Client: The target is a flavodoxin from the TACK group: MDVLKKLVAFYSLTGNTRFVAEKIAEQLNADLCEVTDKNHKKGKTLFLKGGYASIRQKLTEIEVTKPINDYDLVIVGSPVWAGKIAPAIRTFLATNDFSDKQVAFFVTVGGNKTKKTFENIKKTIEAKPTVKGLAITKPLDNQKETQEQVVEWCRQLKNE

The starting nanobody, numbered sequentially along its chain, is: QVQLQESGGGSVQAGGSLTLSCAASGYTSSRGVSGWFRQAPGKENEGVAAILASGGSTTYADSVKGRFTISRDNAKDTVYLRMNSLKPEDTAIYYCASIFPNPRSLGLAKYWGQGTQVTVSS

Computed backbone of the complex, before any changes:
């Protein structure tokens, strides 16, 4: 009986998403993968610069601290800015193949609405997440509540 | 080392059809974002169609919607562009390109083919 290998991949600018990613990794005994945006200040698109209409959202140059290949479950986290996930996570989702993996998503927000954000993520990778996506409001400002949300969400993932 | 090889270009009359192929070799265990671009004489590079790594999610330039179809055969590591109802405006060099995780580093690998000519006459 094989033990599932679990990864939490995330992008974080202000530390909010990192805080949640670390709590999830602790709960699940998962590895962490930080996705960084090499072009954050430049805002460049990769090979689709002249044909932006071919992809509805910009891609950027990224690096990861760990490849996803050997993992069975990949949990992906992003801040949401103006209703959209960070360009680094959009690029991570678009360029990796998740077809042989279980996936789950979380976002950190300053506001309330995340339904369209999760719908867009599902379309990008054409996968059915194992559980409903987790949305956490201002986790660094609400650390106790965040921990409670993470524990419950991770319990649901374990029951999958 | 990945190499991309286009094929299927040529000359056709307006209203005709062509199918372009882009075969990847040298590194075939990962799949990424693949797409087709074209460059007509004196014009900038134009994105035509793209297909995402995880599946059949596709997008098209407005100028080709309903006429062109991008697809991918993962078993053959080949991306196709089926072009129907061709117009003289579609005359260009067509390039395939792919972006995927670099197997030897922690970043992305980006590759372009050498291009294939498509000529559509009136």
């Amino acid at each position: 009986m094989d033990v599932l290998k679990k990864l939490v991949a995330f992008y974080s600018l202000t530390g909010n998403t990192r805080f949640v990613a670390e709590k999830i990794a602790e709960q699940l005994n998962a590895d962490l993968c930080e996705v960084t945006d090499k072009n954050h200040k430049k805002g460049k698109t990769l090979f689709l610069k002249g044909g932006y209409a071919s992809i509805r959202q910009k891609l950027t140059e990224i690096e990861v601290t760990k490849p996803i290949n050997d993992y069975d479950l990949v949990i992906v986290g992003s801040p949401v800015w103006a209703g959209k996930i960070a360009p680094a996570i959009r690029t991570f989702l678009a360029t990796n193949d998740f077809s042989d993996k279980q996936v789950a998503f979380f976002v950190t927000v300053g506001g309330n609405k995340t339904k369209k954000t999760f719908e867009n993520i599902k379309k990008t990778i054409e996968a059915k997440p194992t559980v409903k996506g987790l949305a956490i409001t201002k986790p660094l400002d609400n650390q106790k509540e965040t921990q409670e949300q993470v524990v419950e969400w991770c319990r649901q993932l374990k029951n999958e | 080392q990945v190499q991309l090889q286009e094929s299927g270009g040529g000359s056709v009359q307006a209203g005709g059809s062509l199918t372009l192929s882009c075969a990847a070799s040298g590194y075939t265990s990962s799949r990424g974002v693949s797409g087709w671009f074209r460059q007509a004489p004196g014009k900038e590079n134009e994105g035509v169609a793209a297909i995402l790594a995880s599946g059949g999610s596709t997008t098209y330039a407005d100028s080709v919607k309903g006429r062109f179809t991008i697809s991918r055969d993962n078993a053959k590591d080949t991306v196709y562009l089926r072009m129907n109802s061709l117009k003289p405006e579609d005359t260009a060099i067509y390039y395939c390109a792919s972006i995927f995780p670099n197997p030897r580093s922690l970043g992305l690998a980006k590759y372009w083919g050498q291009g294939t000519q498509v000529t559509v006459s009136s």

Consultant: Every structure and outcome discussed here is a computational prediction, not a measurement.

Client: The first candidate changes glycine 55 to tryptophan in CDR2 and proline 101 to isoleucine in CDR3. The glycine grazes the target's Glu126, and the proline rests against its Thr95. What happens?

Consultant: The result is a better predicted binder and becomes the current lead. Trp55 reaches the target's Phe98 and Lys128, while Ile101 meets its Ile62, Thr95 and Asn96. Unlike proline, isoleucine has a backbone NH to donate, which may explain a new backbone hydrogen bond with Thr95. Either change could be responsible.

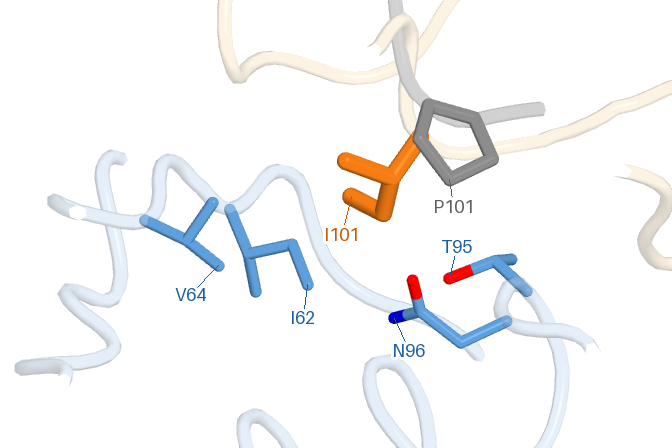
Proline 101 to isoleucine near target Ile62, Thr95 and Asn96, with the old side chain gray, the new one orange and target residues blue. These views use one predicted model apiece and draw its polar contacts as dashes; the text counts only contacts that most of the models share.

Client: What about serine 57 to valine with isoleucine 101 to tyrosine? Ser57 hydrogen-bonds to the target's Glu126, and Ile101 has the contacts just described.

Consultant: By the model, this candidate is far less likely to bind, and it cannot be placed reliably. Valine lacks serine's hydroxyl, and tyrosine may be too bulky for the site.

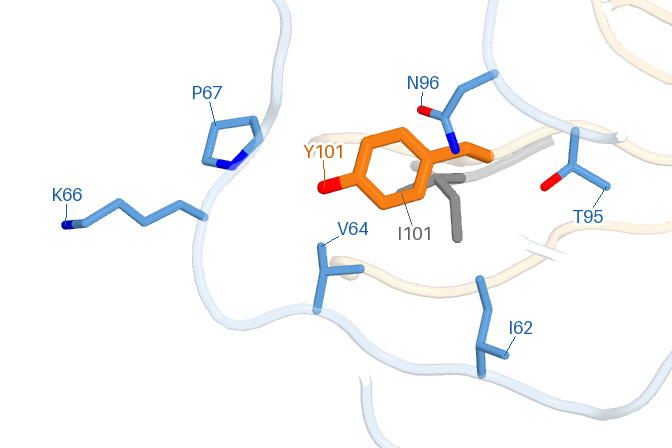
Isoleucine 101 to tyrosine near target Ile62, Val64, Thr95 and Asn96.

Client: Take leucine 52 to alanine and leucine 106 to phenylalanine. Leu52 touches the target's Ala94, while Leu106 lies along its Val64 to Pro67.

Consultant: Predicted binding is worse. Ala52 still reaches Ala94, but Phe106 loses the target's Thr65 and Lys66, despite keeping a backbone bond with Val64. A flat ring may follow this stretch less well than leucine.

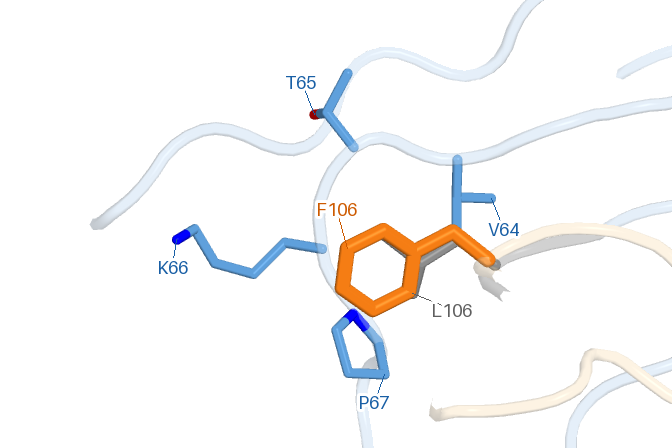
Leucine 106 to phenylalanine beside target Val64 to Pro67.

Client: And alanine 53 to arginine with isoleucine 99 to arginine? The old residues contact the target's Asp97 and Leu48, respectively.

Consultant: That gives a far poorer predicted binder, with no dependable pose. Although arginine might pair with Asp97, a long, charged side chain probably suits the greasy surroundings of Leu48 badly.

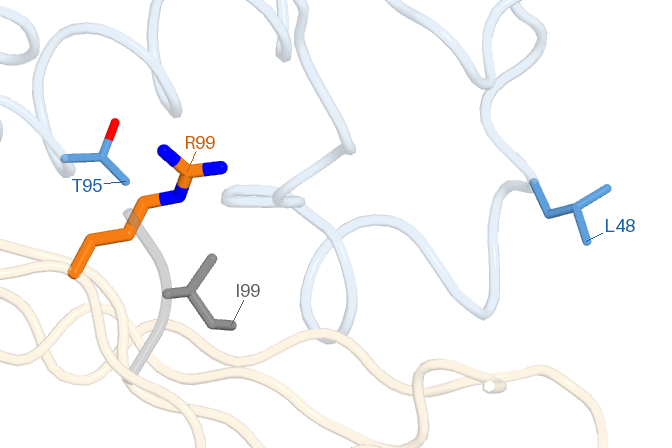
Isoleucine 99 to arginine near target Leu48 and Thr95.

Client: Suppose we change serine 29 to tyrosine in CDR1 and proline 103 to histidine in CDR3. Ser29 hydrogen-bonds to the target's Asn69, and Pro103 skims its Pro67 and Asn69.

Consultant: This candidate is predicted to bind worse. His103 sits more fully against both residues, but Tyr29 finds no lasting partner, and Trp55 loses the target's Phe98. Those losses may outweigh the gain.

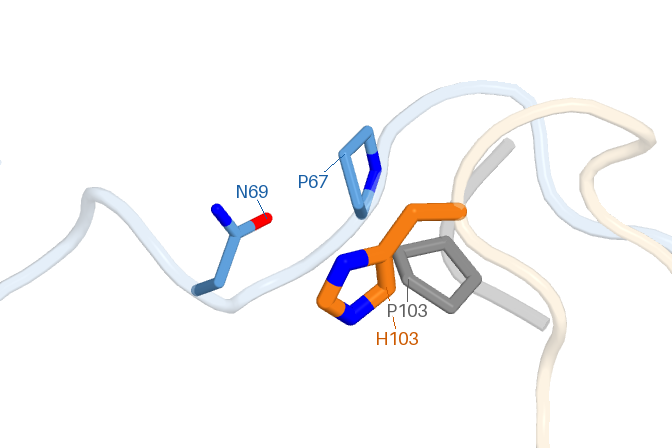
Proline 103 to histidine beside target Pro67 and Asn69.

Client: How about glycine 35 to isoleucine in CDR1 and glycine 56 to alanine in CDR2? Neither glycine consistently touches the target.

Consultant: The model rates this candidate more likely to bind, so it becomes the current lead. Ile35 meets the target's Leu48, Ala56 only brushes its Glu126, and the binder's Val33 gains a backbone bond with target Ala94. Added hydrophobic contact is a plausible cause, though replacing glycines may also steady the backbone.

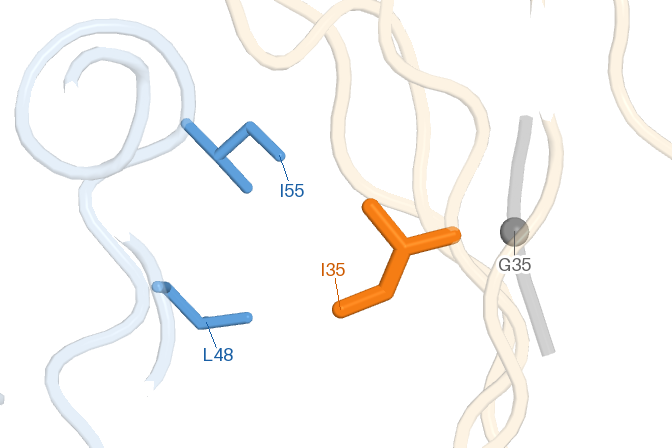
Glycine 35 to isoleucine near target Leu48 and Ile55.

Client: What of serine 54 to threonine and leucine 108 to tryptophan? Ser54 hydrogen-bonds to the target backbone at Asn96 and Phe98. Leu108 nestles among the target's Glu61, Ile62, Thr91 and Thr95.

Consultant: It is a poorer predicted binder. Thr54 still touches Phe98 but loses the hydrogen bonds. Trp108 gains the target's Leu48, Leu59 and Thr60 while giving up Ile62 and Thr95, suggesting that the ring cannot settle where leucine does.

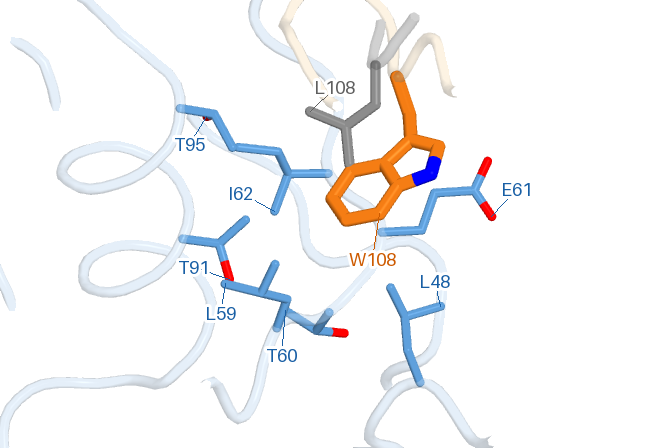
Leucine 108 to tryptophan among target Leu48, Leu59, Glu61, Ile62 and Thr95.

Client: Consider proline 103 to leucine with leucine 106 to isoleucine. Pro103 still skims the target's Pro67 and Asn69, and Leu106 spans its Val64 to Pro67.

Consultant: The pair is predicted to bind far worse. Leu103 touches Asn69, Ile106 keeps only Val64, and the binder's Ile101 loses its backbone bond with target Thr95. Removing proline's constraint or branching closer to the backbone could each distort CDR3.

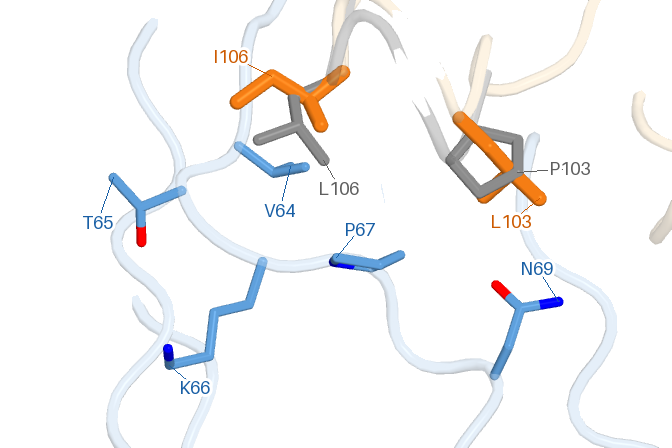
Leucine 106 to isoleucine and proline 103 to leucine beside target Val64 to Pro67 and Asn69.

Client: What follows from valine 33 to isoleucine and leucine 52 to proline? Val33 makes a backbone bond with the target's Ala94, which Leu52 also touches.

Consultant: This is a better predicted binder and takes over as the current lead. Ile33 keeps the bond and reaches the target's Gln57, while Pro52 has little contact with Ala94. The binder's Ser57 regains a hydrogen bond to target Glu126. Isoleucine's reach may help, or proline may favorably shape CDR2.

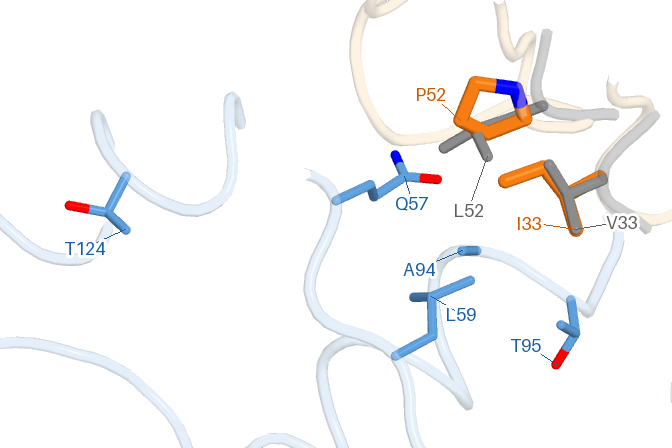
Valine 33 to isoleucine and leucine 52 to proline near target Gln57 and Ala94.

Client: Now isoleucine 33 to alanine and tryptophan 55 to glycine? Ile33 has those contacts, and Trp55 now sits among the target's Leu93, Phe98, Val103, Ile125, Ala127 and Val131.

Consultant: The candidate is far less likely to bind, by the model, and its placement is uncertain. Both changes remove nonpolar bulk, and leaving the hydrophobic pocket around Trp55 empty is probably costly.

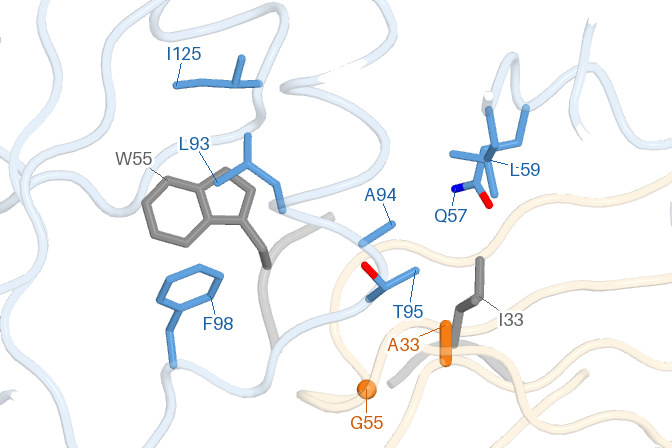
Tryptophan 55 to glycine and isoleucine 33 to alanine, laid onto the current lead's pose near target Gln57, Leu93, Phe98 and Ile125.

Client: How do arginine 31 to asparagine and isoleucine 101 to leucine fare? Arg31 lies against the target's Asp97, sharing a backbone bond. Ile101 touches target Ile62, Val64 and Asn96 and bonds with Thr95.

Consultant: They make a poorer predicted binder. Leu101 preserves all those contacts, whereas Asn31 loses its bond and only grazes Asp97. That points tentatively to position 31, where a long, positive side chain suits an acidic neighbor.

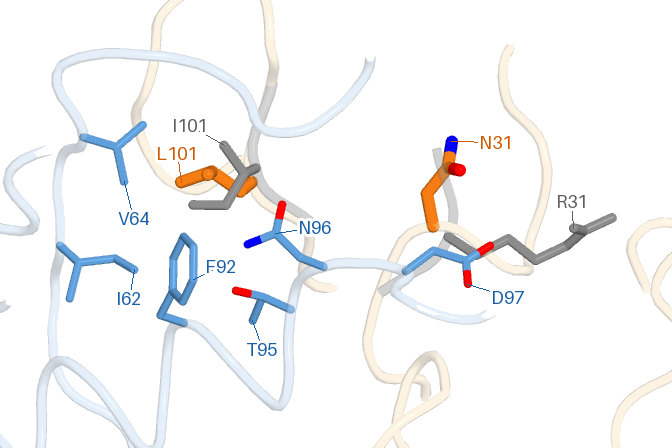
Isoleucine 101 to leucine and arginine 31 to asparagine near target Ile62, Val64, Thr95 and Asp97.

Client: And serine 29 to threonine with isoleucine 99 to lysine? Ser29 now only brushes the target's Asn69, and Ile99 its Thr95.

Consultant: Predicted binding is far worse, and no trustworthy pose emerges. Such slight contacts do not explain that. As with arginine earlier, the cost may lie in burying a charge at position 99.

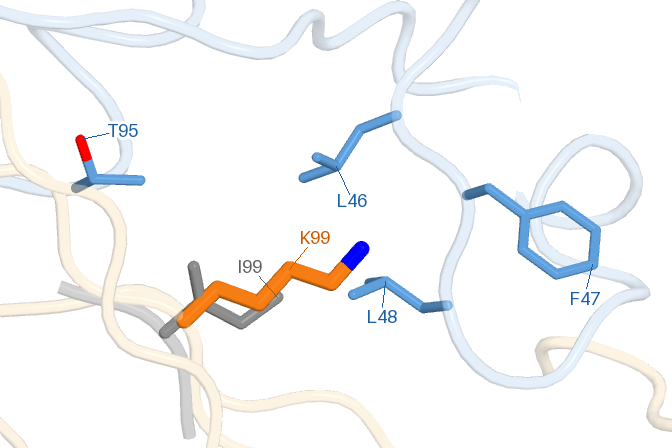
Isoleucine 99 to lysine, laid onto the current lead's pose near target Leu46, Phe47, Leu48 and Thr95.

Client: What about isoleucine 35 to glycine and proline 103 to phenylalanine? Ile35 now contacts the target's Tyr52 and Ile55, and Pro103 its Pro67.

Consultant: The model finds this candidate far less likely to bind and cannot position it with confidence. Glycine presumably leaves a hydrophobic gap, while phenylalanine may unsettle a loop shaped by proline.

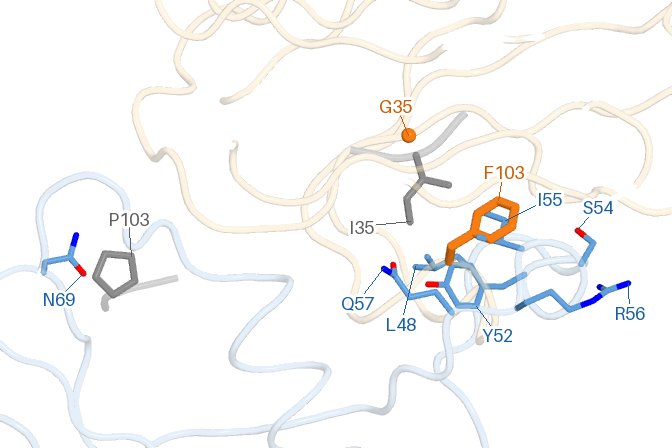
Proline 103 to phenylalanine and isoleucine 35 to glycine, laid onto the current lead's pose near target Tyr52, Ile55 and Asn69.

Client: Take serine 54 to phenylalanine and leucine 108 to asparagine. Ser54 bonds to the target's Phe98 backbone, and Leu108 remains among its Glu61, Ile62, Thr91 and Thr95.

Consultant: This candidate is predicted to bind worse. Phe54 trades the bond for contact with the target's Phe98 and Ser99. Asn108 hydrogen-bonds to the Ile62 backbone but loses both threonines, so a polar bond may not repay the lost packing.

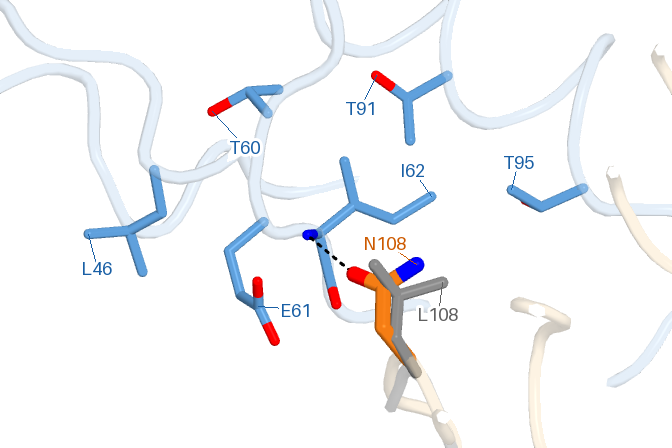
Leucine 108 to asparagine near target Glu61, Ile62, Thr91 and Thr95.

Client: Suppose we change arginine 31 to serine and isoleucine 35 to threonine. Arg31 holds the target's Asp97, and Ile35 meets its Tyr52 and Ile55.

Consultant: The result is a far poorer predicted binder. Ser31 hardly reaches Asp97, Thr35 only skims Ile55, and the binder's Ser57 loses its bonds to target Glu126. Both replacements seem too short, and threonine is also more polar than isoleucine.

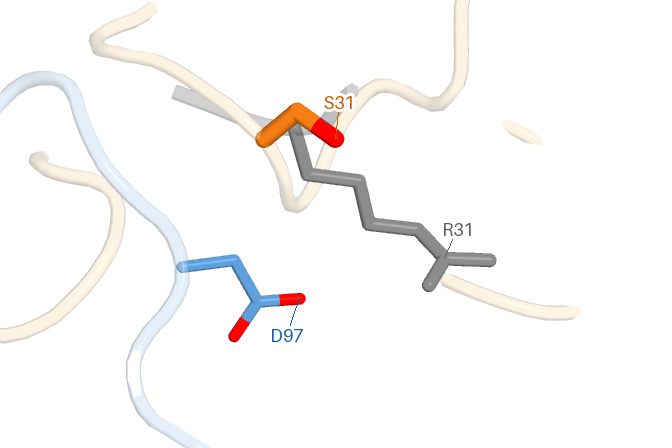
Arginine 31 to serine beside target Asp97.

Client: And glycine 107 to lysine with leucine 108 to asparagine? Gly107 brushes the target's Ile62 and Glu63, and Leu108 fills the site by its Thr91 and Thr95.

Consultant: By the model, it is less likely to bind. Lys107 touches Glu63 without forming a salt bridge. Asn108 again bonds to the Ile62 backbone and loses the threonines, which strengthens the case for leucine.

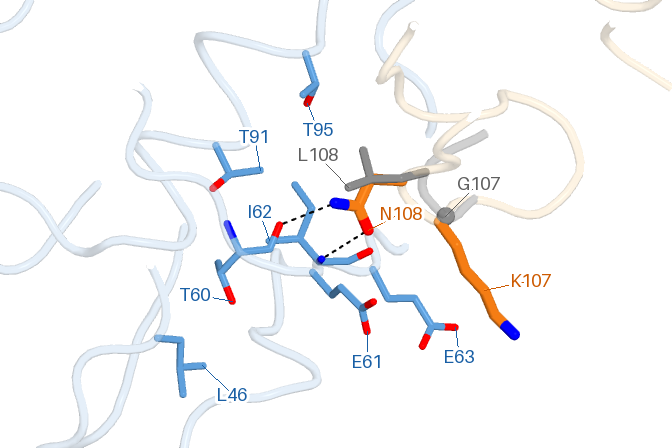
Leucine 108 to asparagine and glycine 107 to lysine near target Ile62, Glu63, Thr91 and Thr95.

Client: Which design is best overall?

Consultant: The current lead, carrying Ile33, Ile35, Pro52, Trp55, Ala56 and Ile101. It is a far better predicted binder than the start, with a confidently modelled interface. Its sequence is: QVQLQESGGGSVQAGGSLTLSCAASGYTSSRGISIWFRQAPGKENEGVAAIPASWASTTYADSVKGRFTISRDNAKDTVYLRMNSLKPEDTAIYYCASIFINPRSLGLAKYWGQGTQVTVSS

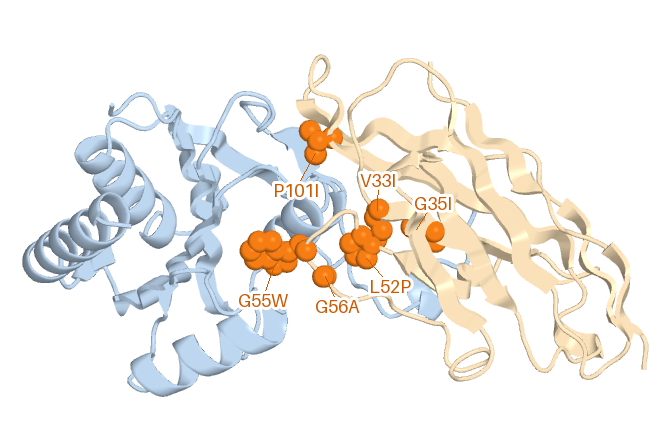
The whole final complex, with the target pale blue, the binder pale orange and side chains that differ from the start as orange spheres.

Client: What does this target want from a binder?

Consultant: Changes come in pairs, so individual preferences are inferences. The predictions favor well-fitted hydrophobic side chains: Trp55 in the target's pocket around Phe98 and Ile125, Ile35 against its Tyr52 and Ile55, and Ile33 by its Gln57. In CDR3 they favor Ile101, Pro103, Leu106 and Leu108, covering the target's Glu61 to Pro67 stretch and the helix bearing Thr91 and Thr95.

Polar contacts complete the modelled interface. The binder's Arg31 meets target Asp97, Ser54 bonds to the target's Phe98 backbone, and Ser57 to its Glu126. The binder's Asp62 and Lys110 form salt bridges with target Arg56 and Glu61, respectively.

The predictions argue against positive charge at binder position 99, aromatic rings at 101, 106 or 108, asparagine at 108, replacing Pro103, and shrinking 31, 33, 35 or 55.